Designing a minibinder for a helix-turn-helix protein

The target is a helix-turn-helix conjugative transposon-like domain-containing protein from Bacillota, or possibly one domain of it: MEKEGIGVIAEKSNGFLEMVKKAQQGDKECMDKILDYFNADIEYLSRYIMLPREDAIQTLKIELMSIIHYQL

The starting binder is a three-helix protein of 77 residues: HVDIVEHPPKVFLRAFKKMAKKTPEAIKVAKKVEKFLDNMEKEVESKNLSEEEKDAYYEEKFADYKKFMKNLREEFQ

Structure prediction before any mutation:
Amino acid sequence: MEKEGIGVIAEKSNGFLEMVKKAQQGDKECMDKILDYFNADIEYLSRYIMLPREDAIQTLKIELMSIIHYQL
Amino acid sequence: HVDIVEHPPKVFLRAFKKMAKKTPEAIKVAKKVEKFLDNMEKEVESKNLSEEEKDAYYEEKFADYKKFMKNLREEFQ
């Protein structure tokens, strides 16, 4: 099983899920890509958080990173 | 423990819900996202997919998630 039996499928899923697994292992470039993937959502949902806009955006990013890091 | 390697949209929802306002609009937005992700998860579980098949299926569904979120943003402008 080359690359967990999804060697070919892993190339098709070399997208988001593999990037998340690498970010969980400490890959900062992958973490940045995840944050970019959710950036529009973060900016939009920040209006529903009890903080000024810039603080809400930063807090959402920090919380997302924290959950990804400590899910292992 | 199902959420050890959590799907990124569900991880994002959890982060949002921790800090969300208690206004009716914020609650409605959170519930809509939660329902979408719960339905997606139920669909995945009902298919009895292998771990390899789940990864491929979720890759396809992430496009659906992004479209759903775009529509949500447009609905609640």

The site is mostly helical. Target F38, I42, L45, L60, L64 and I67 form a hydrophobic surface that meets the binder's first helix. Target Y37, D41 and Y44 face the third helix, while target Y48, I49 and M50 meet the loop after the first. All structures and binding outcomes here are computed, and none has been measured.

Each trial mutates the best binder so far, called the reference, and is compared with it.

What does K21D+D55L+L72W do to the starting design? Binder K21, in the loop, lies against target Y48, I49 and M50 and hydrogen-bonds to the backbone of R47 and Y48. In the third helix, D55 touches target L17 and forms a salt bridge with the target's own K21, while L72 grazes target Y44. The variant is predicted to bind worse. It cannot be placed reliably on the target, so the cause is unclear.

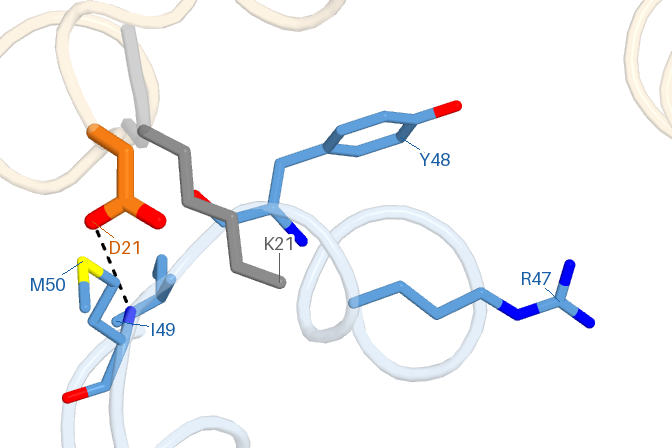
K21D beside target R47, Y48, I49 and M50, with the old side chain gray, the new one orange and target residues blue. Here and below, any dashes link polar atoms that lie close in one sampled model; the text counts only contacts that most of the models share.

What if the same loop lysine, resting on target Y48, I49 and M50, changes alone through K21M? Predicted affinity rises, and this becomes the reference. Methionine gives up the hydrogen bond to target R47 but keeps the packing and the backbone bond to Y48. A long, flexible side chain seems to suit this patch even without a charge.

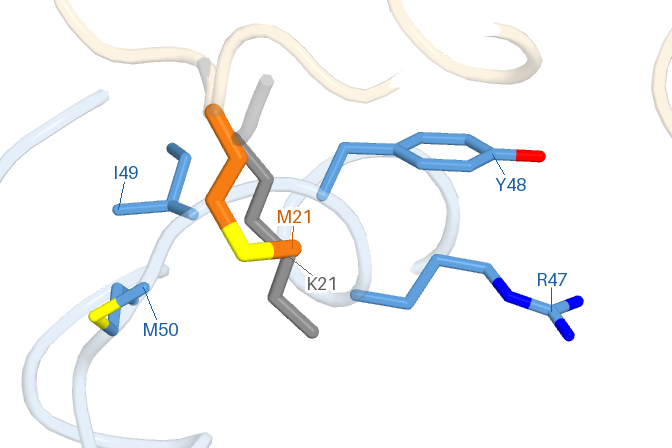
K21M with target R47, Y48, I49 and M50.

How does I4V+A56L+R73M compare? Binder I4 brushes target Q71, A56 has no lasting contact, and R73 lies on target Y44 while pairing with D41. Predicted affinity is about the same, so the reference stays. M73 loses the salt bridge but still rests on target Y44 and bonds to it through the backbone, and V4 makes a backbone hydrogen bond to target Q24. Either the salt bridge matters little or the changes offset each other.

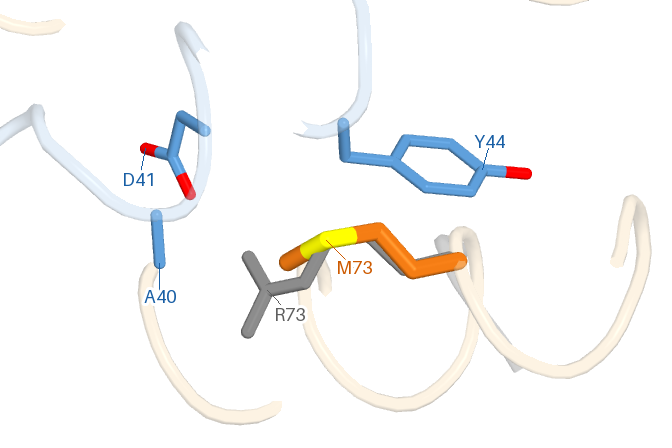
R73M with target A40, D41 and Y44.

Does V5K matter, given that this first-helix valine only skims target Q71? The variant scores level with the reference and is not kept. Lysine skims the same residue, probably leaving its charge in water.

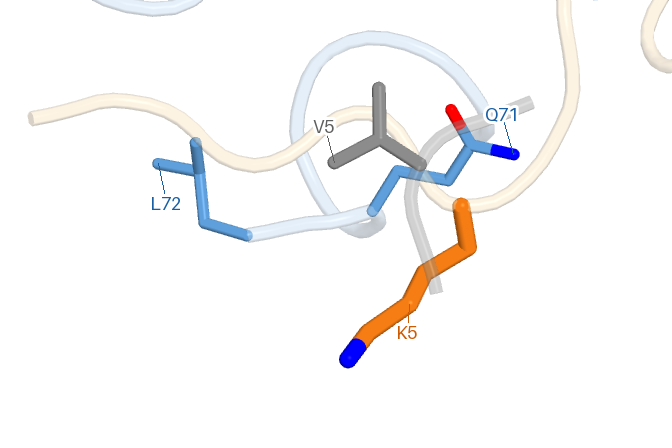
V5K with target Q71 and L72.

And V5I, a larger hydrophobic replacement for that lightly touching valine? Predicted binding is essentially unchanged, and valine stays. Isoleucine finds no steady partner, suggesting that in this pose position 5 offers little surface to bury.

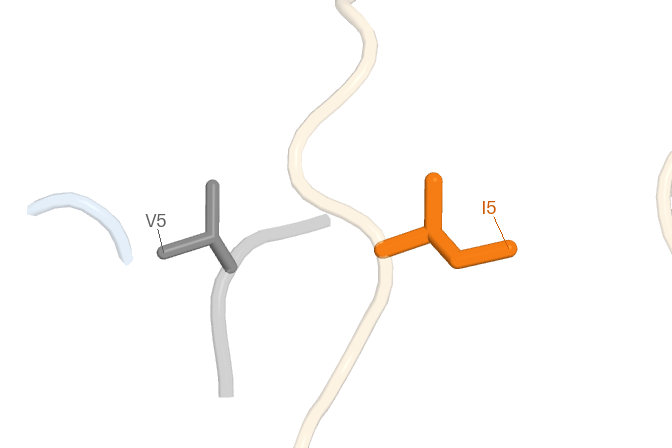
V5I, with the old binder laid onto the new pose and no target residue close enough to draw.

What happens with P8L+M19T, both in the first helix? Binder P8 sits against target F16, V20 and F38, and M19 against target I49 and T59. The pair is expected to help and is carried forward. L8 keeps target F38 and now reaches L64, I67 and L72, while T19 retains target I49. Leucine plausibly fills more hydrophobic space and supports a helix better than proline, though neither mutation is tested alone.

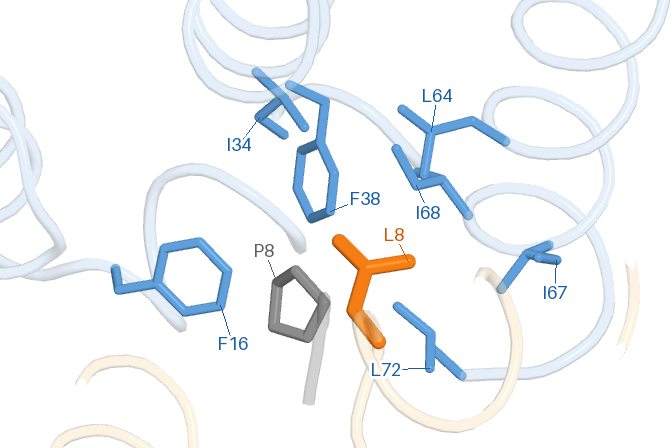
P8L with target F16, I34, F38, L64, I67, I68 and L72.

What about F76L, near the binder's C-terminus, where phenylalanine makes a backbone hydrogen bond to target Y44? Predicted affinity falls, and F76 stays. Leucine only grazes target Y44 and Y48, and the bond disappears. A backbone bond needs no particular side chain, so the ring may act indirectly by holding the tail in position.

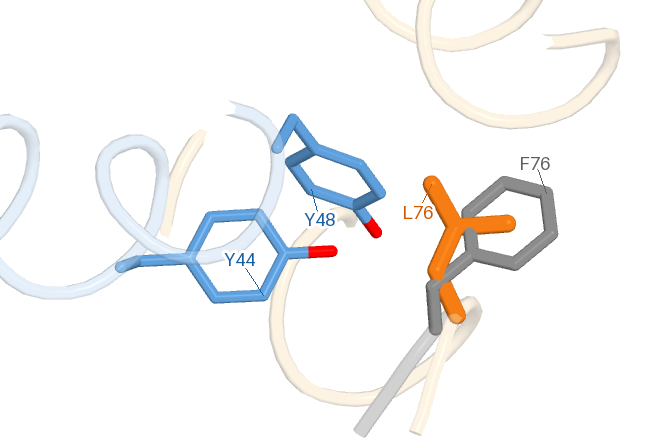
F76L with target Y44 and Y48.

Where does P9R+F12Q+A63G lead? Binder P9 and A63 have no regular target partners, while F12 nestles among target F38, I42, L45, L60 and L64. The variant is predicted to bind far worse, has no trustworthy pose, and is dropped. Polar glutamine in a hydrophobic pocket is a likely culprit, although glycine could also weaken the third helix.

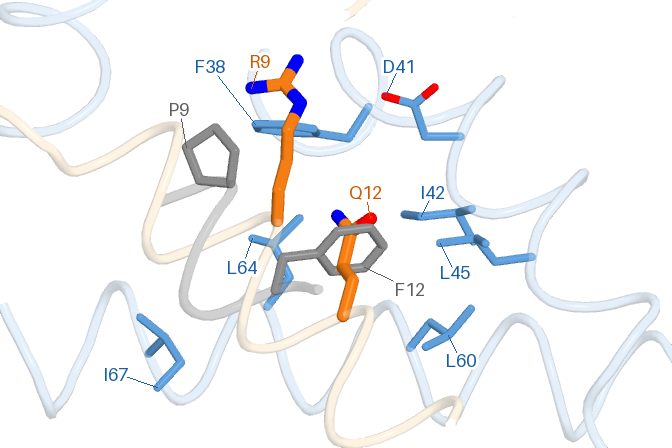
F12Q and P9R with target F38, D41, I42, L45, L60, L64 and I67.

What comes of A20L+L72V? Binder A20, in the loop, just reaches target Y48, and L72 rests on target Y44 with a backbone hydrogen bond to it. This scores far below the reference. L20 adds no real contact, and V72 loses the bond and most of its hold on the tyrosine. Valine, shorter and less comfortable in a helix, may be responsible, but the loop mutation cannot be ruled out.

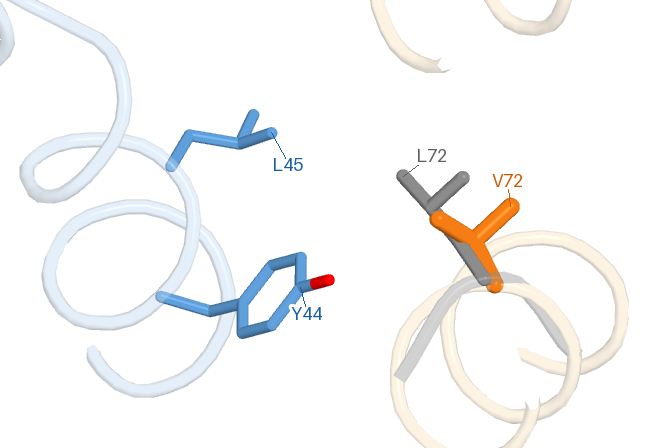
L72V with target Y44 and L45.

How does the binder respond to L8I+F16Y+Q77K? Its L8 contacts target F38, L64, I67 and L72, its F16 covers target L45, Y48 and I49, and its terminal Q77 makes a backbone bond to target R47. Predicted affinity decreases, and the reference holds. I8 shifts to target F16, V20 and F38, the partners proline had. Y16 loses target I49, while K77 keeps its bond. Altered packing at 8 or 16 is the likelier cause.

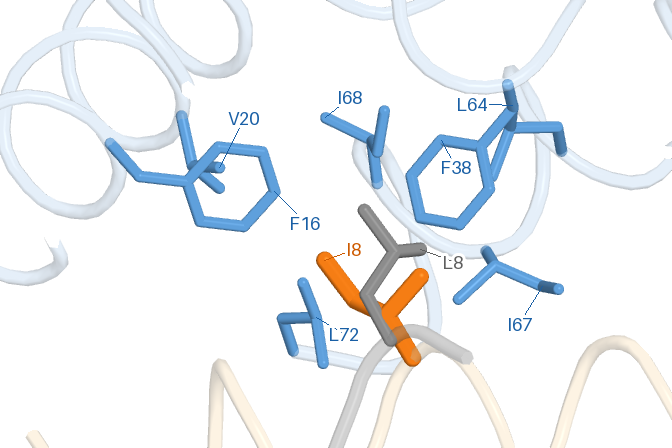
L8I with target F16, V20, F38, L64, I67, I68 and L72.

What should we expect from V5K+M21K+E59D? Binder V5 brushes target L72, M21 lies along target Y48, I49 and M50, and E59 in the third helix has no stable contact. The variant is predicted to bind far better and becomes the reference. K5 remains peripheral, K21 regains its hydrogen bond to the target R47 backbone, and D59 touches target S13 and N14 and bonds to the backbone of N14 and G15. Since V5K alone was neutral and methionine earlier outscored lysine at 21, aspartate is the leading explanation, though it is not isolated.

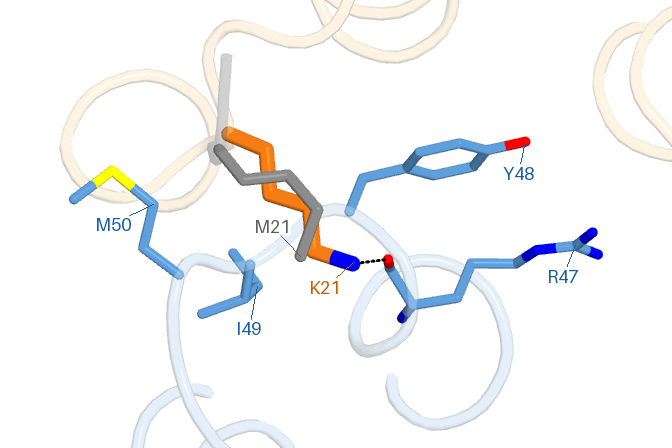
M21K with target R47, Y48, I49 and M50.

What does V11L+F12L do in the middle of the first helix? Binder V11 meets target I67 and Q71, and F12 occupies the pocket of target F38, I42, L45, L60 and L64. The pair is expected to hurt and is set aside. L11 loses target Q71, and L12 loses target I42 and L64. Leucine may be too small for the pocket, but these two mutations cannot separate their effects.

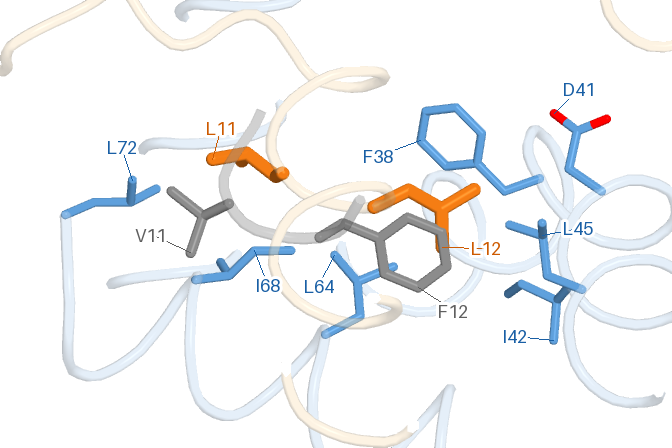
F12L and V11L with target F38, D41, I42, L45, L64, I68 and L72.

How about E25K+F62M? Binder E25, in the second helix, leans on target Y48 and hydrogen-bonds to it, while F62 in the third touches target F16. This scores below the reference and is not adopted. K25 keeps the packing without the bond, and M62 touches target F16 and Y37. Binder L8 also loses target L64, I67 and I68, so the cost may come from a shift across the interface.

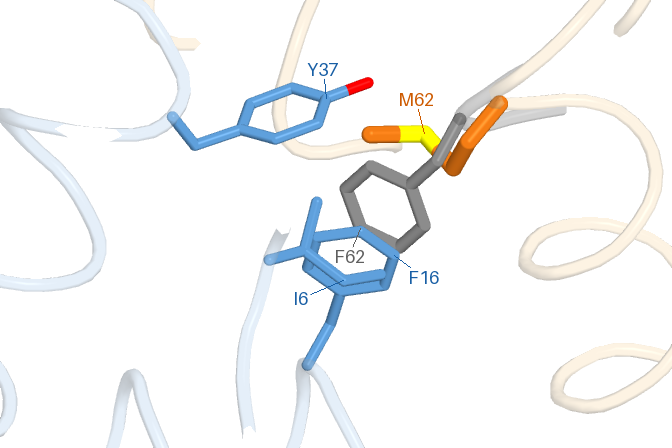
F62M with target I6, F16 and Y37, with the old binder laid onto the new pose.

What does F12L do by itself, replacing the ring that sits among target F38, I42, L45, L60 and L64? Predicted affinity falls, so phenylalanine remains. Leucine keeps most of those partners but misses target I42, and nearby binder L8 loses target L64 and I67. Hydrophobicity alone seems insufficient here, with the ring's size and shape also counting. This mutation could account for the result of V11L+F12L.

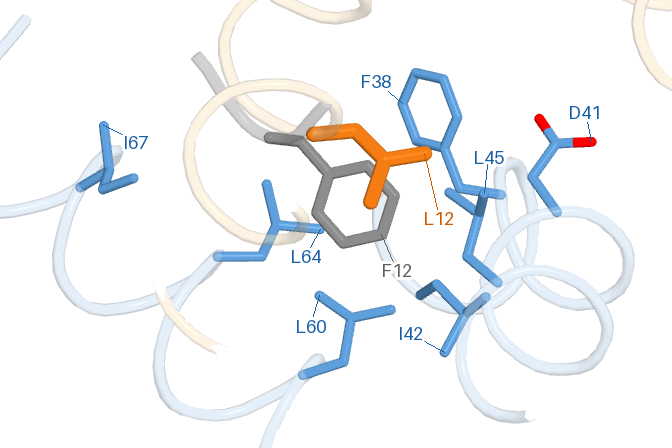
F12L with target F38, D41, I42, L45, L60, L64 and I67.

How does P9A+V11L+E25K fare? Binder P9 grazes target F38, V11 meets target I67 and Q71, and E25 packs against and bonds to target Y48. Predicted affinity increases, making this the reference. A9 has no steady contact, L11 keeps both partners, and K25 keeps only the packing, so the bond to the tyrosine is evidently not essential. Binder D3 now bonds to target S13, and I4 and K5 reach target F16. Removing proline may let the start of the helix settle differently, though the credit belongs to the group.

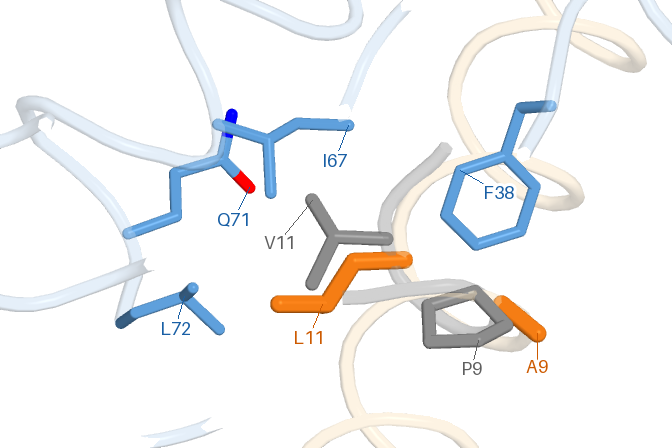
V11L and P9A with target F38, I67, Q71 and L72.

What follows from L11F+A15G+Q77L? Binder L11 lies on target I67 and Q71, A15 rests on target E63, and Q77 makes a backbone bond to target Y48. The variant is predicted to bind far worse and is discarded. F11 keeps the same partners, but G15 hardly reaches target E63 and L77 loses the terminal bond. Glycine may loosen the main binding helix, although the bulkier ring or the altered tail could contribute.

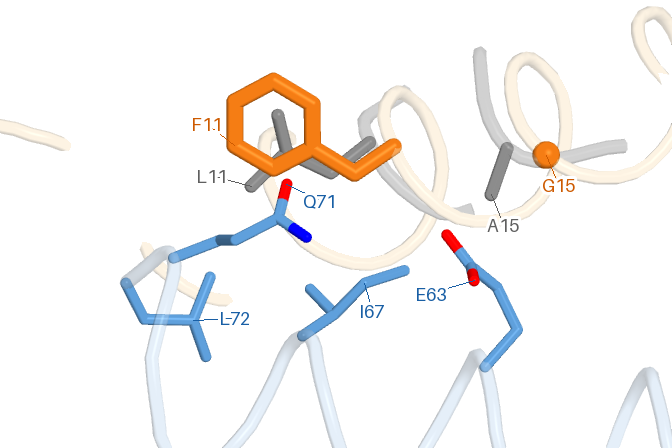
L11F and A15G with target E63, I67, Q71 and L72.

What is the effect of E6Y+V33I+F62M, one mutation in each helix? Binder E6 and V33 have no consistent target contact, and F62 lies against target Y37. The variant scores above the reference and replaces it. Y6 still has no partner, I33 just brushes target L45, and M62 only skims target Y37. These contacts do not explain the gain. F62M also appeared in a lower-scoring pair, so it has no clear effect of its own.

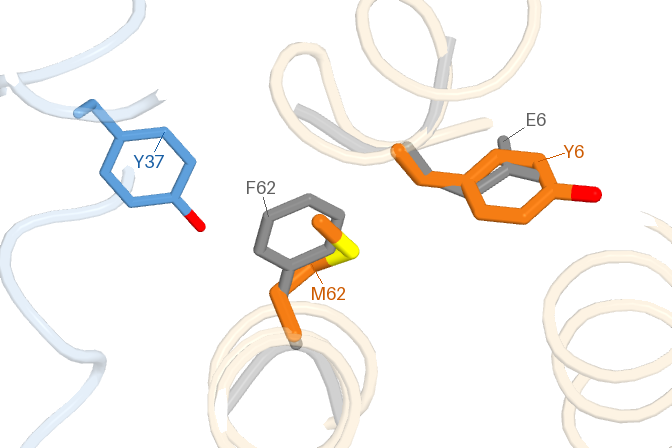
F62M and E6Y with target Y37.

What does L11N+I33M+E51D bring? Binder L11 covers target I67 and Q71, I33 grazes target L45, and E51 in the third helix has no steady partner. The combination is expected to hurt and is not kept. M33 packs more fully on target L45 and D51 remains uninvolved, but N11 loses target Q71, and binder T19 loses target I49 and E63. Asparagine, polar and a poor helix former, is plausibly ill suited beside an isoleucine.

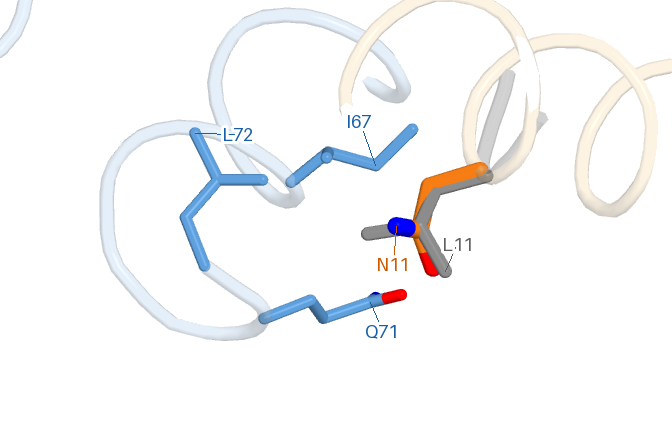
L11N with target I67, Q71 and L72.

The best design overall carries V5K+E6Y+P8L+P9A+V11L+M19T+E25K+V33I+E59D+F62M, with lysine restored at 21. It has a confidently modelled interface and is predicted to bind far better than the start.

Its sequence is: HVDIKYHLAKLFLRAFKKTAKKTPKAIKVAKKIEKFLDNMEKEVESKNLSEEEKDAYYDEKMADYKKFMKNLREEFQ

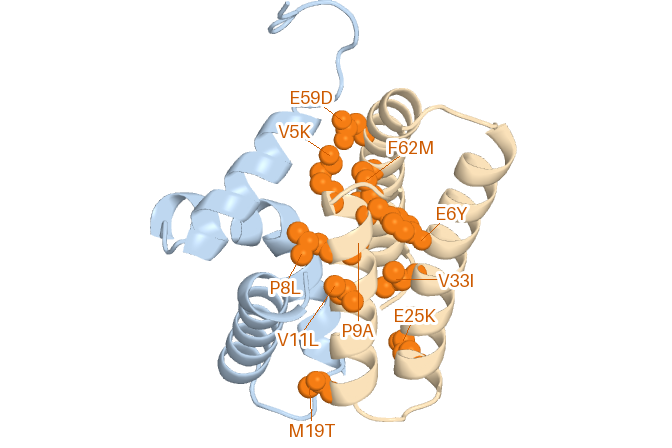
The final complex, with the target pale blue, the binder pale orange and side chains that differ from the start as orange spheres.

So what does this target want? The predictions favor a hydrophobic face on the binder's first helix. The firmest evidence is for phenylalanine at 12, against target I42, L60 and L64. Around it, with support mostly from combined mutations, they favor leucine at 8 against target F38 and L72, valine or leucine at 11 against target I67, alanine at 15, and phenylalanine at 16 over target L45, Y48 and I49. Binder position 21 suits a long side chain, methionine or lysine, along target Y48 and M50.

On the third helix and tail, the predictions favor phenylalanine at 76 and, less certainly, leucine at 72, both beside target Y44, along with aspartate at 59 near the target S13 backbone. Binder Y65, K66 and R73 supply polar contacts to target Y37 and D41, although the need for them is not established. The changes to avoid are a smaller or polar residue at 12 and leucine at 76. More tentatively, the predictions also disfavor glycine within the helices, asparagine at 11 and valine at 72.